The target is a dirigent protein from Mesangiospermae.

Target sequence: MAITQTKLFLFSLIVSSTILTTKSELLSSKREKLTRFRLHVQNIIAGSNATVATVAQASMTNQSATLFGQVAVVDDVVTVDPETSSKNMGRVQGLVAFTSQSEMVLSMSMTFVFTEGKYNGSDLTVMGRNLLSLKVREMPIIGGTGLFRLARGYVRTSTYSSDLKKGLIVLVYDFYVYHY

Starting nanobody, numbered sequentially along the chain: DVQLVESGGGLVQAGGSLRLSCAASGFDFKFFIMYWGRQAPGKGREWVSGILWDGSDTAYASSVKGRFTISRDNAKNTLYLQMNNLKPEDTALYYCAKNSYWFPGVEWSEENYYWGQGTQVTVSS

This is the structural model for those sequences.
């Protein structure tokens, strides 16, 4: 009945030691780097060219002080500079909803898809709480793909400009990305 | 509850002036585009003017541009329409309205607006 407790114990120690050594070597071979950059989002909230579409709302939404229960999808152009004619760097796409009964709060699940520059073919996902009464809003980067695989970090966003006739809000996004 | 209460209408001679007010309650006024519309007797409702949430941009129907001025006081939750050089064709029931956040800017006919009860403006020749 053949394997003694001592042999099982020794085997366990060897396996555990090997796992710890391999994990340590893997961690020592990779270094996180901080990448910082600024981009602008061309958010068209109204009119025939809108890039935001409401897809659901609750029966009380129109009577809610905070539009509680309204859900929309977003597909906005991302540019290098604030001007709409600036170089297109990709798109930001996702889902937003008004999720507070007491404040103007957007819950955001947004993916920045890069189609230009050194990050072409990569994306970053931002998922967080956007309190619209703040001048600067911070939301976490929860991951990415491509060159941003295993990314973490945060964005800081603010309103750069608004244009009633175009239904356009231009947003500034400052990215603070930790990745490998 | 959302409420929009217009006031300041009345009878005025052609060439005169009126200032309309819209008292807003039940929502966070400073986050919404606000509008004035009007409905003349026997006609459909038409857009008159709009103003961005912070007052930084305004738009006007061509029939009133240069004569009407929209403004807002976010501290008082109040929308205004200053109407100068009034004409008989300006006779209408005037309404204020708020948008839903992600809907048309200056375009009408959408059920996503909330409208007040209106205030009558009558311009005699």

All structures and outcomes here are computed predictions, not measurements.

The first variant changes I to V at position 51 in CDR2 and W to M at position 102 in CDR3. I51 grazes target L164, while W102 rests against target V52, Q70, A72, V96, F98 and L106. Predicted binding resembles that of the parent sequence, which is kept. M102 contacts target L67 and F98 and makes a backbone hydrogen bond to Q70, perhaps offsetting the lost ring.

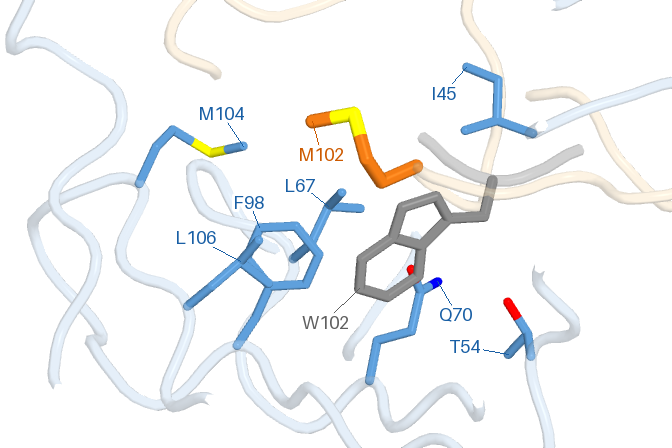
W to M at position 102 near target L67, Q70 and F98, with the old side chain gray, the new one orange and target residues blue. The close-ups each come from a single predicted structure, whose polar contacts are dashed; some don't hold up in repeat predictions, and the text doesn't count them.

Next come W to M at position 53 in CDR2 and K to L at position 98 in CDR3. W53 lies against target I45 and I169; K98 brushes target N62 and L67. The predicted consequence is weakened binding. The variant cannot be placed reliably, but methionine may cover the two isoleucines less well than a broad ring.

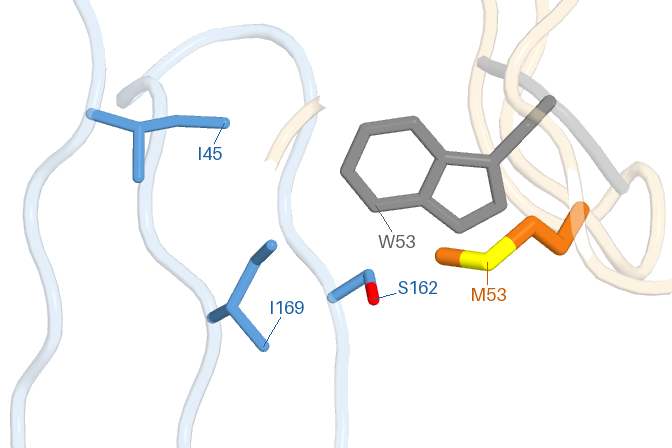
W to M at position 53, with target I45, S162 and I169.

Within CDR3, W to Y at position 102 is paired with P to T at position 104. W102 occupies the hydrophobic patch around target V96, and P104 skims target A46. The pair strengthens predicted binding and is carried forward. Y102 meets target L67, F98 and M104, with a backbone hydrogen bond to Q70. T104 bonds backbone to backbone with target I45, and binder F103 gains target L106. Replacing proline frees a backbone NH, which may help, though neither mutation is tested alone.

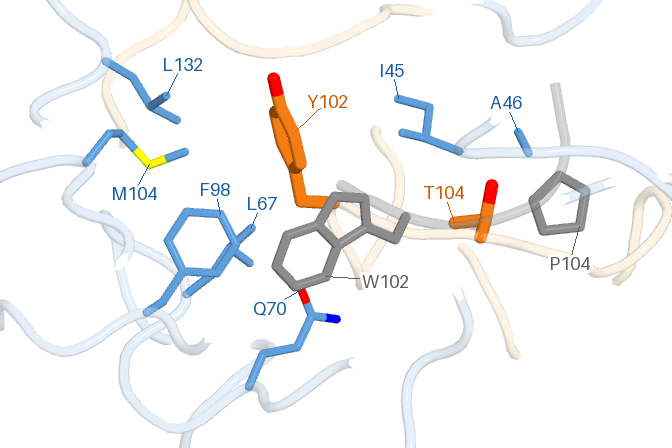
W to Y at position 102 and P to T at position 104, with target I45, L67, Q70 and F98.

The next variant takes G to V at position 26 in CDR1 and A to Y at position 59 in CDR2. G26 just reaches target A65, and A59 sits against target K165. Engineered into the parent sequence, these mutations greatly loosen modelled binding. No dependable pose emerges; either site may lack room for a larger residue.

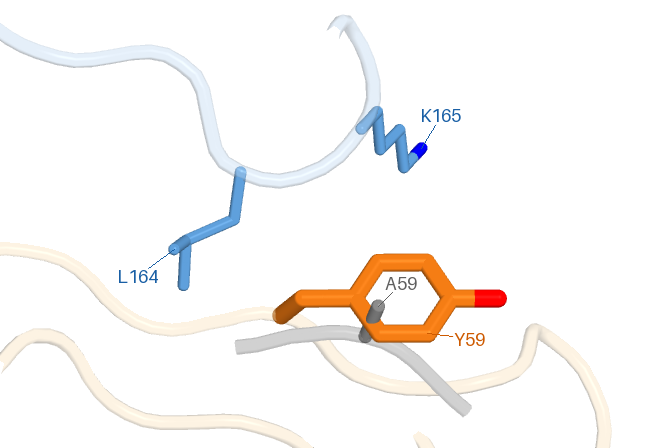
A to Y at position 59, beside target L164 and K165.

F to L at position 31 in CDR1 comes with G to M at position 50 in CDR2. F31 contacts target M104, L132 and S133, while G50 grazes target L164. Predicted binding is down against the parent sequence. The new contacts are uncertain, but leucine may fill the ring's space poorly, or methionine may crowd its neighbours.

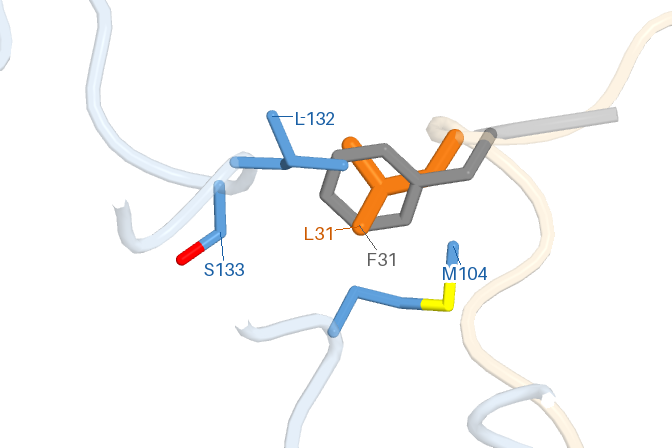
F to L at position 31, with target M104, L132 and S133.

Another variant combines D to V at position 57 in CDR2 with G to W at position 105 in CDR3. D57 touches target L164 and hydrogen bonds to its backbone, close to the like-charged D163. G105 skims target I45, A46, G47 and A50. Computed binding trails far behind that of the parent sequence, with no trustworthy pose. A lost hydrogen bond or tryptophan's bulk could outweigh any relief of charge repulsion.

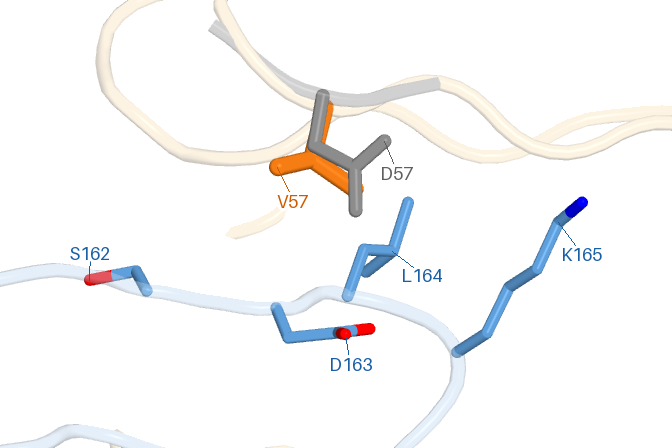
D to V at position 57, laid onto the parent's pose beside target D163 and L164.

In CDR3, F to P at position 103 joins T to F at position 104. F103 nestles among target I45, V52, A72, V96, F98 and L106, with a backbone hydrogen bond to T54. T104 pairs with the backbone of target I45. Weaker binding is the expected consequence. The geometry is unresolved, though proline probably cannot cover so wide a hydrophobic surface.

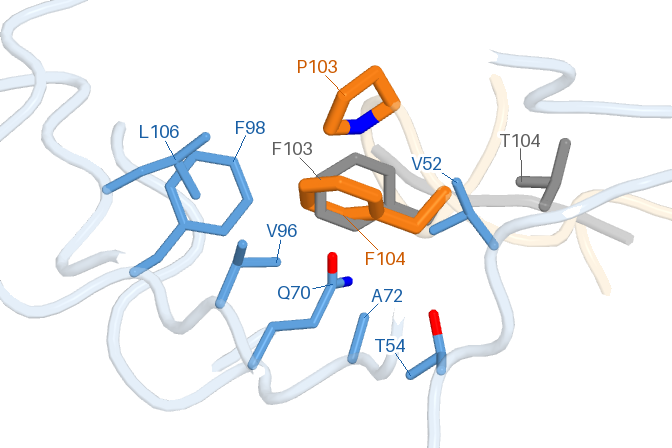
F to P at position 103 and T to F at position 104, with target V52, V96 and F98.

F to P at position 103 is now tried with W to F at position 53. Both original rings touch target I45, and W53 also reaches target I169. These mutations sharply weaken predicted binding. No clear placement results; shrinking both side chains may strip too much packing from one region.

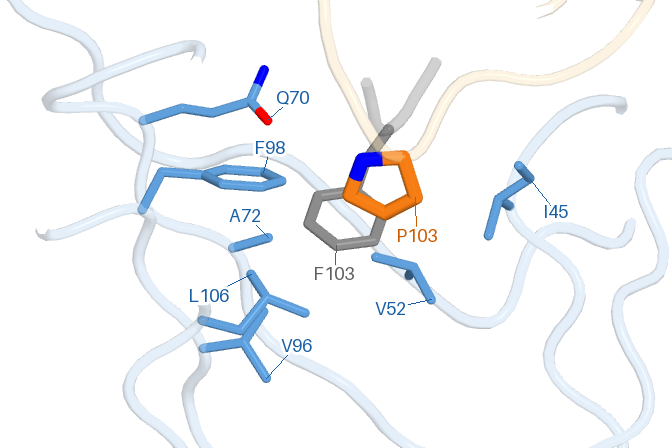
F to P at position 103, with target I45, V52, A72 and F98.

D to N at position 57 accompanies G to H at position 105. D57 bonds to the backbone of target L164, and G105 borders the target loop at I45 to G47. Built into the parent sequence, the pair loosens modelled binding and leaves the pose uncertain. Asparagine can still hydrogen bond, so losing the small, flexible glycine is a plausible but unisolated cause.

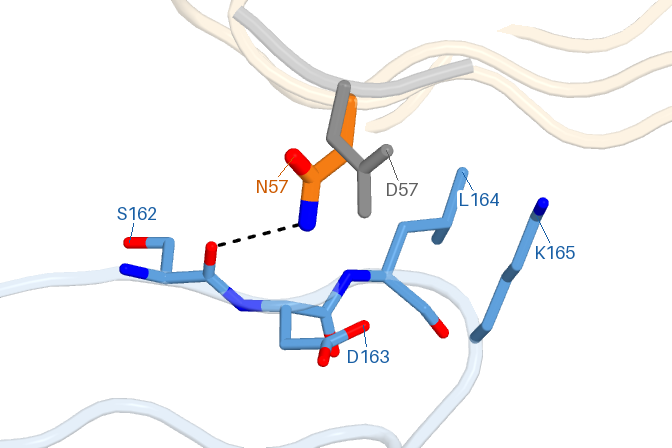
D to N at position 57, near target D163 and L164.

The next mutations are W to Y at position 53 and Y to N at position 102. W53 covers target I45 and I169, and Y102 covers target L67, F98 and M104. Predicted binding is far down against the parent sequence. Contacts cannot be assigned, but small, polar asparagine seems ill suited to those hydrophobic partners.

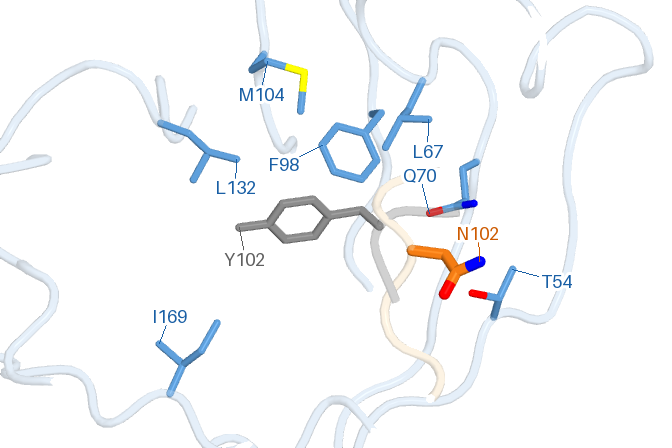
Y to N at position 102, with target L67, F98 and M104.

T to F at position 58 in CDR2 is combined with Y to V at position 102. T58 brushes target L164 and K165, while Y102 lies against target L67, F98 and M104. Computed binding falls far short of the parent's. There is no reliable structure to explain it, though valine may be too short to replace the ring.

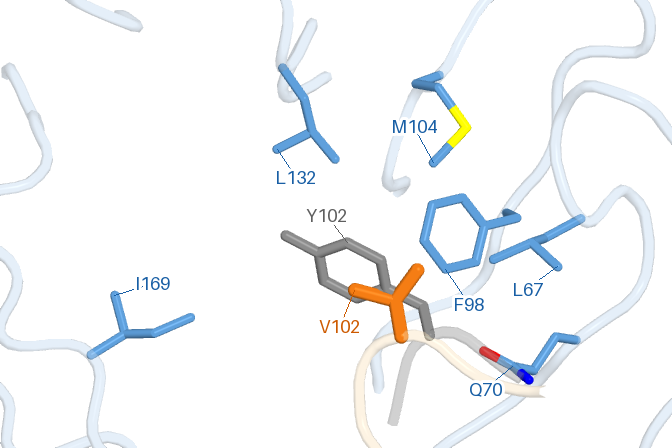
Y to V at position 102, with target L67, Q70 and F98.

Another variant has G to R at position 26 and I to Y at position 51. The old residues only graze target A65 and L164, respectively. The predicted result is weakened binding. The pose is unsettled, and such faint original contacts do not explain the loss.

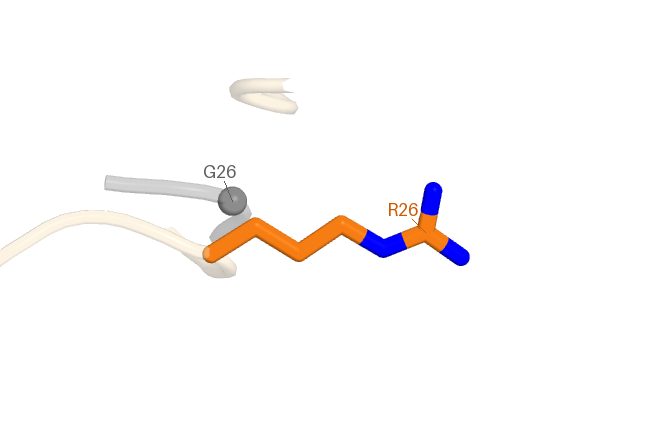
G to R at position 26, with no target residue near enough to draw.

In CDR1, F to E at position 27 comes with D to I at position 28. F27 leans on target A65, which D28 touches lightly in the current parent. The mutations weaken modelled binding. I28 contacts target A65, T66 and M104, but E27 finds no stable partner, suggesting that losing the ring costs more than isoleucine adds.

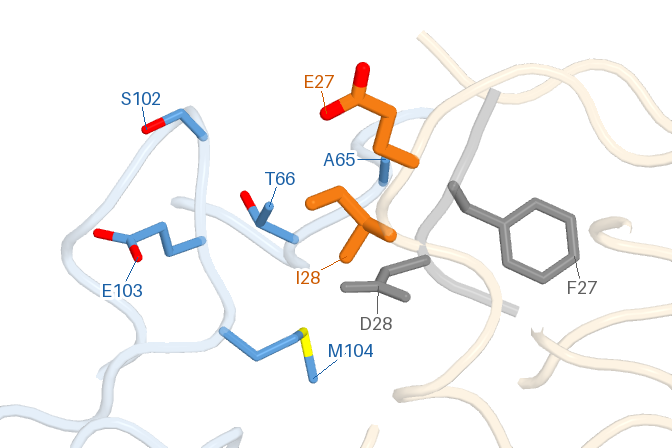
F to E at position 27 and D to I at position 28, with target A65, T66 and M104.

L to I at position 52 in CDR2 is paired with V to P at position 106 in CDR3. L52 rests on target S162 and L164, and V106 skims target G47. Introduced into the parent sequence, they roughly preserve predicted binding and are not kept. Binder G105 gains a backbone hydrogen bond with target G47, but I52 makes only light contacts and binder Y101 loses its hydrogen bond to target Q57. These changes may cancel.

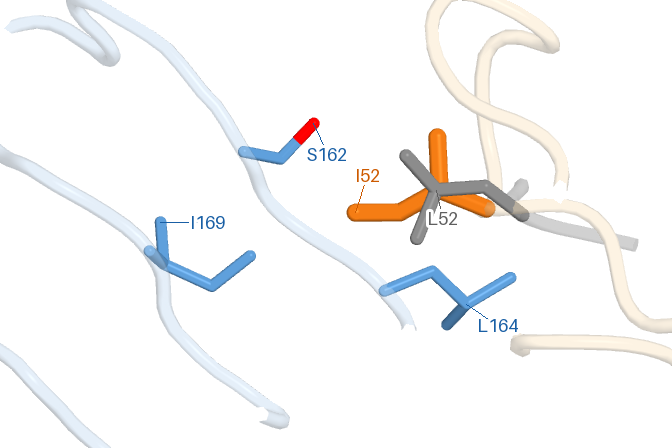
L to I at position 52, with target S162, L164 and I169.

D to L at position 28 in CDR1 joins Y to N at position 101 in CDR3. D28 grazes target A65; Y101 contacts target Q57 and Q70, hydrogen bonding to the former. Predicted binding is far up against the parent sequence, and both mutations are kept. L28 bonds backbone to backbone with target A65 and contacts T66, E103 and M104, while N101 touches and hydrogen bonds to target T54. Binder S100 gains a backbone hydrogen bond to target Q70, and binder V106 reaches target L164. In exchange, binder L52 and W53 lose their packing against target L164 and I45, respectively, and binder F103 loses its bond to target T54. Leucine plausibly suits target M104 and the acidic E103 better than aspartate does, and asparagine may let CDR3 resettle, but their contributions cannot be separated.

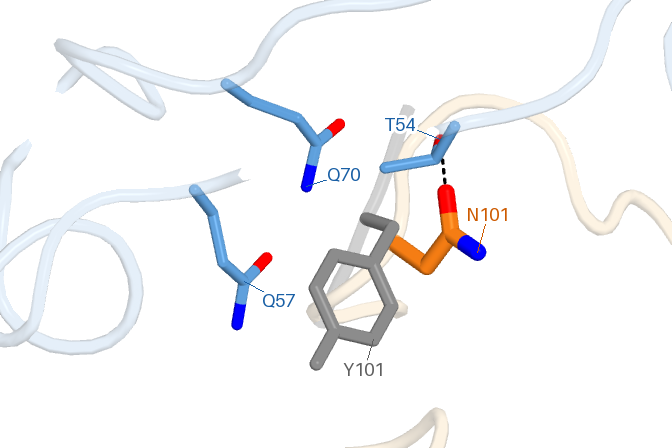
Y to N at position 101, with target T54, Q57 and Q70.

The best design carries L28, N101, Y102 and T104. It is predicted to bind far better than the starting nanobody, with moderate confidence in its interface.

Final sequence: DVQLVESGGGLVQAGGSLRLSCAASGFLFKFFIMYWGRQAPGKGREWVSGILWDGSDTAYASSVKGRFTISRDNAKNTLYLQMNNLKPEDTALYYCAKNSNYFTGVEWSEENYYWGQGTQVTVSS

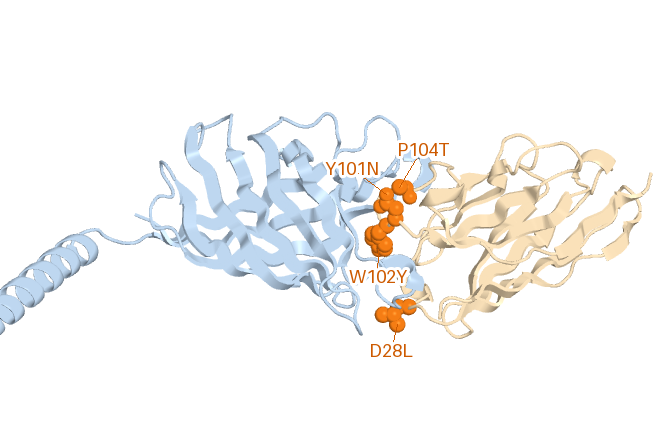
The final complex, with the target pale blue, the binder pale orange and side chains that differ from the start as orange spheres.

For this target, the predictions favor hydrophobic packing bordered by hydrogen bonds. In the binder's CDR3, that means aromatic F103 on the target strands around V52, V96 and F98, and a large side chain such as Y102 against target L67 and M104. Small polar residues flank them, with N101 bonding to target T54 and T104 to target I45. In CDR1, they favor leucine at 28 among the rings of F27, F31 and F32. In CDR2, they favor retaining W53 against target I169 and D57 at the backbone of target L164.

The predictions disfavor small residues at binder 102, proline at 103, replacing the rings at 27, 31 or 53, and adding bulk at G26, G50, A59 or G105. Because all mutations come in pairs, each single-position preference remains an inference.